The target is a periplasmic heavy metal sensor from Hyphomicrobiales: MVRHLAVELDASTEQQEKLRTIVRAAVKDVLPVREKMRAARGQARDLLLAQTVDRAGIEKLRAEQMALADATSKRVAQALGDAAEVLTPEQRRKLEDRMSSFGLMRGFWRG

Our starting nanobody, numbered sequentially along its chain, is: QVQLQESGGGLVQPGGSLRLSCAASGTDFSKSFMGWYRQAPGKERELVASIFVDGYTNYAESVEGRFTISRDNVKNTLYLQMNSLKPEDTAMYYCRDFDSGSWGQGTQVTVSS

Predicted complex (target, then binder):
Amino acid sequence: MVRHLAVELDASTEQQEKLRTIVRAAVKDVLPVREKMRAARGQARDLLLAQTVDRAGIEKLRAEQMALADATSKRVAQALGDAAEVLTPEQRRKLEDRMSSFGLMRGFWRG
Amino acid sequence: QVQLQESGGGLVQPGGSLRLSCAASGTDFSKSFMGWYRQAPGKERELVASIFVDGYTNYAESVEGRFTISRDNVKNTLYLQMNSLKPEDTAMYYCRDFDSGSWGQGTQVTVSS
Repeated sequence: MVRHLAVELDASTEQQEKLRTIVRAAVKDVLPVREKMRAARGQARDLLLAQTVDRAGIEKLRAEQMALADATSKRVAQALGDAAEVLTPEQRRKLEDRMSSFGLMRGFWRG
Repeated sequence: QVQLQESGGGLVQPGGSLRLSCAASGTDFSKSFMGWYRQAPGKERELVASIFVDGYTNYAESVEGRFTISRDNVKNTLYLQMNSLKPEDTAMYYCRDFDSGSWGQGTQVTVSS
């Protein structure tokens, strides 16, 4: 079995356990909220394309989307800070390169 | 199916404190992202505080440092401790379970001048 992350980062067993805990907690928190946010984006499009423009509905949806984006991005920033404290500067650089190769960090960060 | 009941609102002087409660049933409260919204007269509802499943909290800038959101997963209750209340905090306050999308009926907070 390829020990992908451990080999790539030279992470200790202790570091690996800490990172796994940090990532699992963040994913459990963020993914359900991001799915709710994604589902509402079609709703925004429908409001803008409707024959009768509901400006109050548009503003309500915009404000909620921004509030959820703020909450989830802060949660991600918290997780990134926690992970950074577990890793050395060199390990953090390797992690960023790895996530870019899989497109996970790019999609998560932009999305 | 999901039922949310807010309580603890009332009339308070500026600088005072209130503690809001939201009793939840019909849901797995311990696995829900929860939040408090408020709606002032003539304005849209806004999210003022939220709490993730693992307990991480987030606040609107206007209430940060004054409000504290918390949850009791044994009692299935969400709380909002509101300190240093200002007249601009006057609003109907709503509990929301984001997992189900459910809302409570609201509890009125009035900060008198």

Every structure and outcome that follows is a computed prediction about the interface, not a measurement.

We begin with Y56F/F98L, which is predicted to bind worse than the start. The binder's Tyr56, in CDR2, rests against the target's Arg75 and Gln78, while Phe98, in CDR3, meets target Leu68. One mutation removes a hydroxyl and the other an aromatic ring. The resulting complex is too uncertain to tell us which matters, so we keep the starting design.

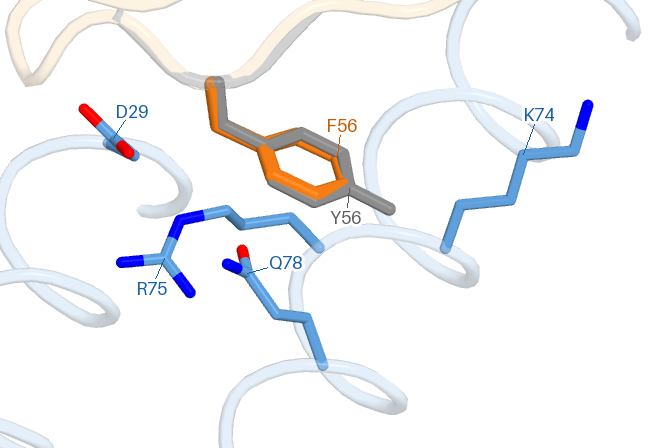
Y56F is shown near target Arg75 and Gln78, with the old side chain gray, the new one orange and target residues blue. Each close-up shows one of several predicted models, with close polar atoms joined by dashes; the text counts only contacts that most of the models share.

With D54S/Y56H, predicted affinity rises. Asp54 in CDR2 forms a salt bridge with target Arg75, but it also presses a negative charge against target Asp29. Serine gives up the bridge, keeps the backbone hydrogen bond to Asp29 and adds a side-chain one. His56 loses tyrosine's contact with target Gln78 but stays against Arg75 and hydrogen-bonds to it. Relief of charge repulsion is a plausible cause, though we cannot separate the mutations. This candidate becomes the incumbent, the design we build on.

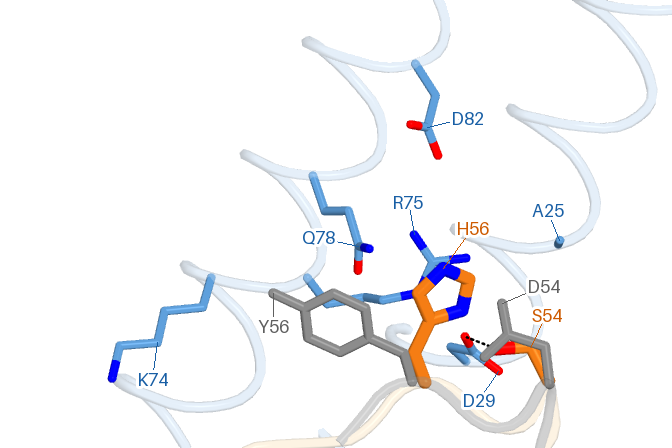
D54S/Y56H is shown with target Asp29, Arg75 and Gln78.

Next, F33I/F98Y outperforms the incumbent in silico. Phe33 in CDR1 lies against target Val33 and Leu68, whereas the smaller isoleucine only grazes target Val33 and Ala71. Tyr98 keeps phenylalanine's contact with target Leu68 and extends over Ala67 and Ala71, a nonpolar patch that should suit a ring. The binder also shifts: framework Leu47 leaves target Ala67, Phe52 leaves target Thr72, and Asn58 moves from target Ala71 to Lys74. Either mutation could be responsible, and we carry both forward.

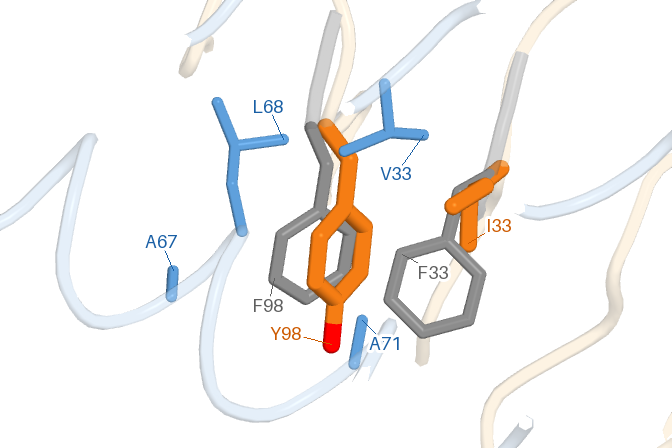
F33I/F98Y appears beside target Val33, Ala67, Leu68 and Ala71, with the old binder laid onto the new pose.

F52D/D99S is expected to hurt badly. In the incumbent, CDR2's Phe52 nestles against target Asp29, Ala71 and Arg75, and CDR3's Asp99 makes a backbone hydrogen bond with target Lys36. The candidate cannot be placed reliably, but we can suspect the cost of replacing a ring with a negative charge beside Asp29. The incumbent stays.

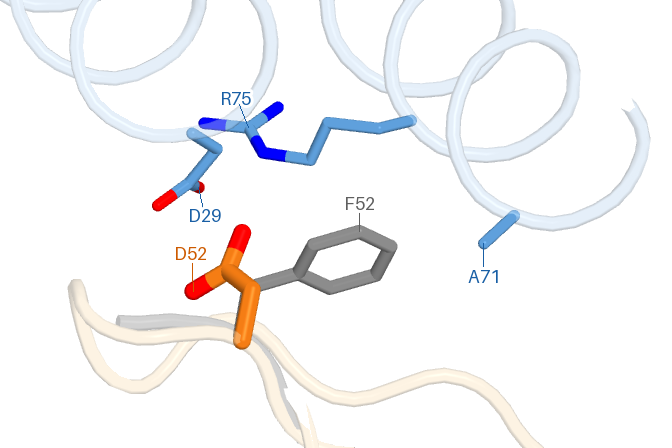
F52D is overlaid on the earlier pose, near target Asp29, Ala71 and Arg75.

F52L/T57R is predicted to weaken binding greatly. Leucine keeps position 52 hydrophobic but lacks the flat ring. Thr57, in CDR2, has a backbone hydrogen bond with target Gln78, and arginine there would bring positive charge toward a helix already bearing Lys74 and Arg75. Without a dependable model of the complex, both explanations remain guesses.

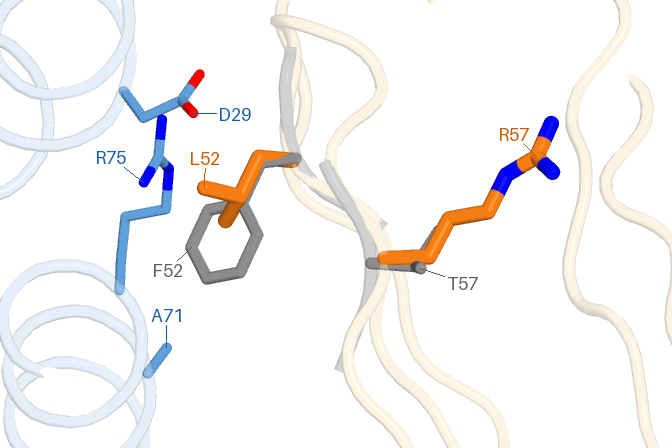
F52L/T57R is overlaid on the earlier pose, with target Asp29, Ala71 and Arg75.

Now take S54A/R96Y, for which predicted affinity falls. Ala54 retains the backbone hydrogen bond to target Asp29 but has no hydroxyl for the side-chain bond. Arg96 in CDR3, salt-bridged to target Glu64 at the start, by now only brushes Glu64 and Ala67, and tyrosine does the same. The missing hydroxyl is the more visible explanation, although it is not tested alone.

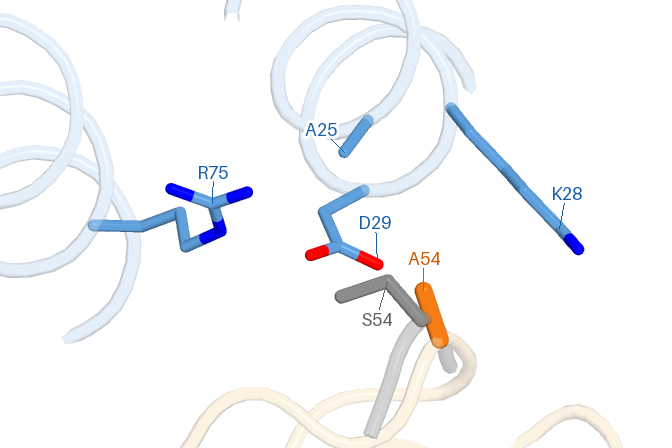
S54A is shown with target Ala25, Lys28, Asp29 and Arg75.

H56W/D99E underperforms in silico. Trp56 spreads across target Lys74, Arg75 and Gln78, trading histidine's hydrogen bond to Arg75 for one to Gln78. Meanwhile the binder's Thr57 loses its backbone bond to Gln78, and Asn58 loses touch with Lys74. Glu99 preserves the backbone bond to target Lys36. Perhaps the bulky indole gains its contacts at its neighbors' expense.

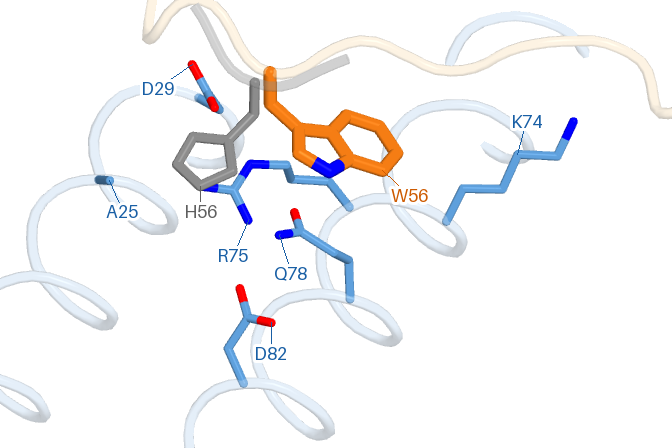
H56W is shown with target Lys74, Arg75 and Gln78.

The candidate S54A/D99E is predicted to bind far worse. It removes the hydroxyl that bonds to target Asp29 and lengthens the acidic side chain near target Lys36. No trustworthy arrangement emerges, so the contacts cannot explain why this pairing fares worse than the earlier ones containing these mutations.

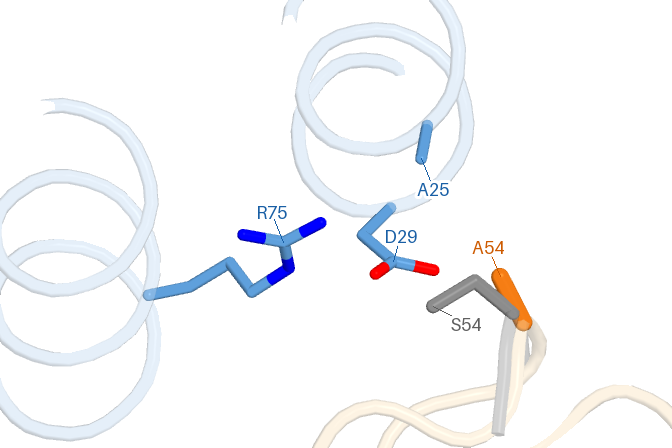
S54A appears beside target Ala25, Asp29 and Arg75.

For H56R/N58E, predicted affinity falls sharply. His56 hydrogen-bonds to target Arg75, and its CDR2 neighbor Asn58 leans on target Lys74. Glutamate could in principle pair with that lysine, but arginine at 56 would face a like charge. Repulsion is only a hypothesis, since the binder's placement is unresolved.

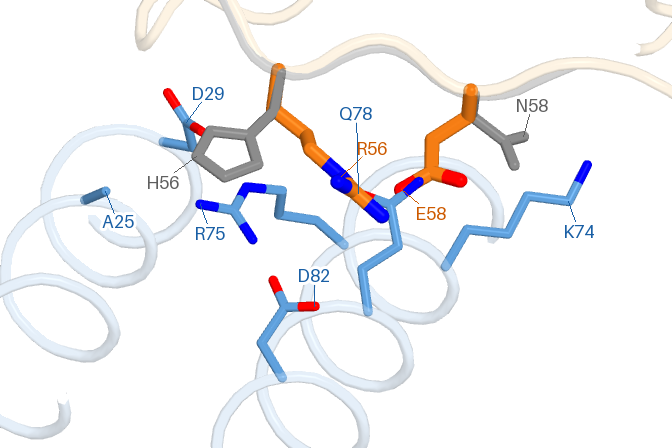
H56R/N58E is overlaid on the earlier pose, near target Lys74, Arg75 and Gln78.

N58S/R96M is expected to hurt a great deal. Ser58 still touches target Lys74, while Met96 loses arginine's glancing contacts with target Glu64 and Ala67. Such small changes hardly explain so large a drop. Arginine's charge may matter at a distance from Glu64, or the residue may support the shape of CDR3.

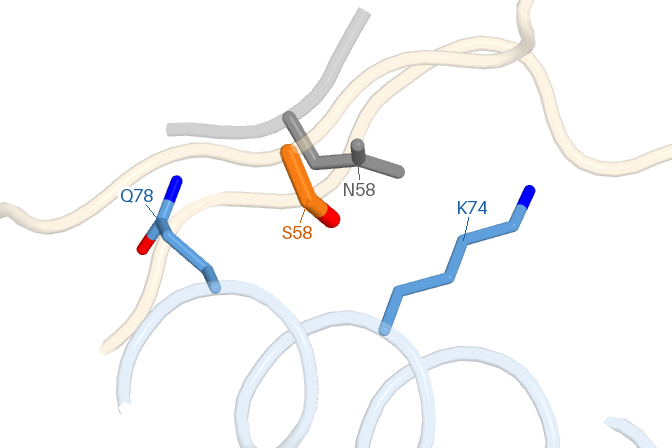
N58S is shown with target Lys74 and Gln78.

Then comes F52H/R96A, which underperforms heavily in silico. Histidine offers a smaller, more polar ring where Phe52 meets target Asp29, Ala71 and Arg75, and alanine removes the positive charge near target Glu64. The prediction settles on no clear binding mode, and either loss could contribute.

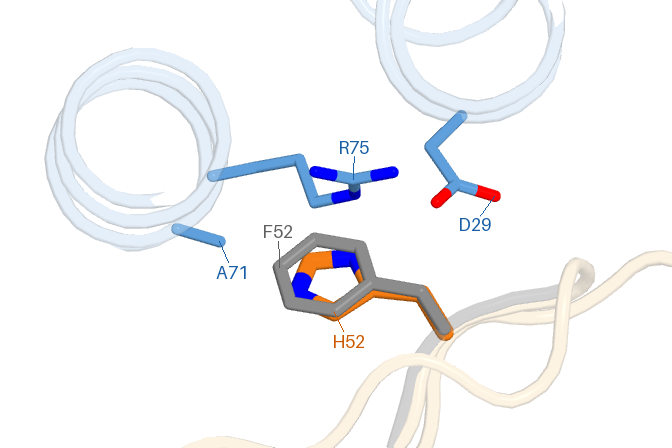
F52H is overlaid on the earlier pose, beside target Asp29, Ala71 and Arg75.

F52L/S54G is predicted to bind much worse. Both binder positions address target Asp29, one with a ring and the other with a hydroxyl, and both groups disappear. Glycine may also loosen CDR2, though we have no reliable structure in which to check.

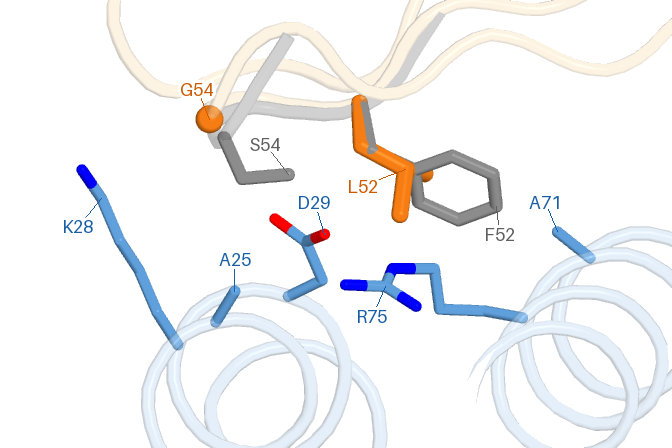
F52L/S54G is overlaid on the earlier pose, with target Asp29, Ala71 and Arg75.

With Y98R/D99E, predicted affinity falls steeply. Arginine replaces the ring covering target Ala67, Leu68 and Ala71, while position 99 stays acidic near target Lys36. The new contacts are uncertain, but a charged group seems a poor match for that nonpolar patch. Glutamate may share the blame.

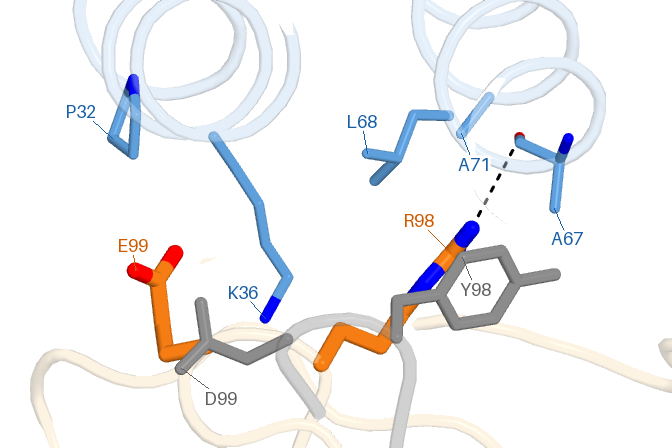
Y98R/D99E is shown with target Lys36, Ala67, Leu68 and Ala71.

F52L/G101S is predicted to weaken binding severely. Here the nanobody docks differently. Leu52 lies against target Asp82 and Glu85, away from phenylalanine's site. In CDR3, where Gly101 just skims target Glu64, serine instead hydrogen-bonds to target Lys28. New contacts need not mean progress, and these may reflect the loss of an anchor for the old orientation.

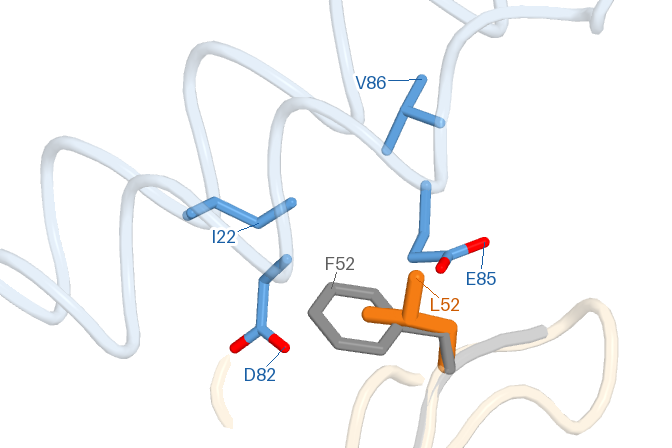
F52L appears near target Ile22, Asp82, Glu85 and Val86, with the old binder laid onto the new pose.

F52R/R96I underperforms by a wide margin in silico. It swaps the ring beside target Arg75 for a positive charge and removes the arginine near target Glu64. Both changes look electrostatically unfavorable, although the modelled complex is too doubtful to confirm that.

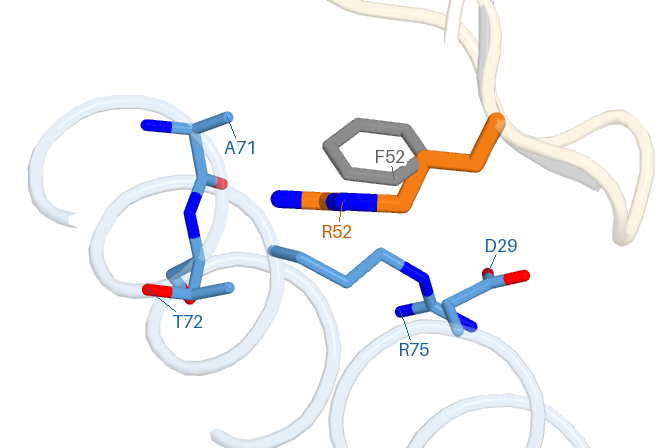
F52R is overlaid on the earlier pose, near target Asp29, Ala71, Thr72 and Arg75.

F52H/N58S is expected to hurt substantially. It alters the ring against target Asp29, Ala71 and Arg75 and shortens the side chain at target Lys74, leaving no convincing placement. Every replacement of Phe52 so far accompanies a large loss, which suggests that its size and nonpolar face matter, even though another mutation is always present.

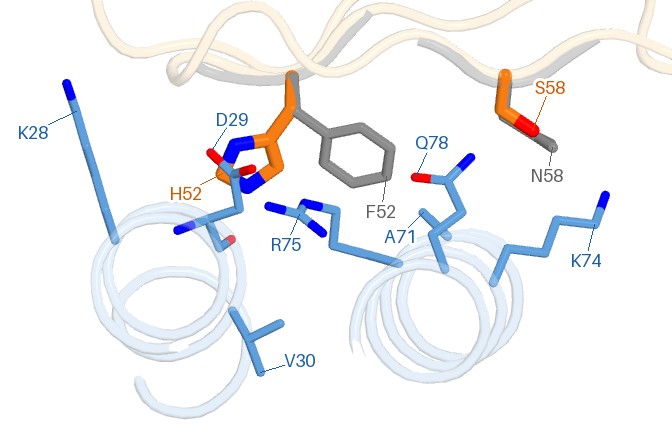
F52H/N58S is overlaid on the earlier pose, with target Asp29, Ala71, Lys74 and Arg75.

D99W/G101H is predicted to strengthen binding. Trp99 keeps aspartate's backbone hydrogen bond with target Lys36 and now lies against Pro32, Val33 and Lys36. Where glycine scarcely reaches target Glu64, His101 fits against both Glu64 and Leu68. The binder's Asn58 loses its contact with target Lys74, but the added coverage by CDR3 plausibly outweighs that. The mutations share the credit, and this candidate becomes the incumbent.

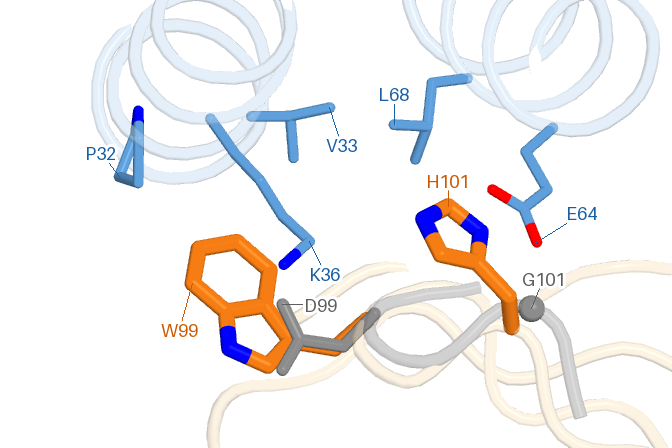
D99W/G101H is shown with target Pro32, Val33, Lys36, Glu64 and Leu68.

Our best design overall therefore carries F33I/D54S/Y56H/F98Y/D99W/G101H. It is predicted to bind far better than the start, with moderate confidence in the modelled interface.

Its sequence is: QVQLQESGGGLVQPGGSLRLSCAASGTDFSKSIMGWYRQAPGKERELVASIFVSGHTNYAESVEGRFTISRDNVKNTLYLQMNSLKPEDTAMYYCRDYWSHSWGQGTQVTVSS

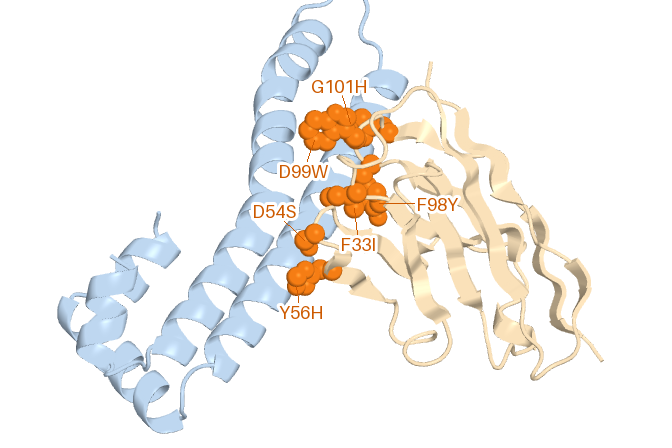
The final complex shows the target in pale blue, the binder in pale orange and the side chains that differ from the start as orange spheres.

So what does this target want? The predictions favor a binder that grips its helices with CDR2 and CDR3. In CDR2, that means phenylalanine at 52 against target Asp29, Ala71 and Arg75, a small neutral hydrogen-bond donor such as serine at 54 for Asp29, and histidine at 56 for Arg75. The binder's Val53 and Thr57 add backbone bonds to target Asp29 and Gln78, respectively. In CDR3, the predictions favor rings: Tyr98 over target Ala67, Leu68 and Ala71, Trp99 over target Pro32, Val33 and Lys36, and His101 against target Glu64 and Leu68.

They argue against replacing Phe52 or Arg96, removing the hydroxyl at 54, crowding position 56, putting charge on the nonpolar patch, or placing like charges beside target Asp29 and Arg75. Because the mutations always come in pairs, each of these preferences remains an inference.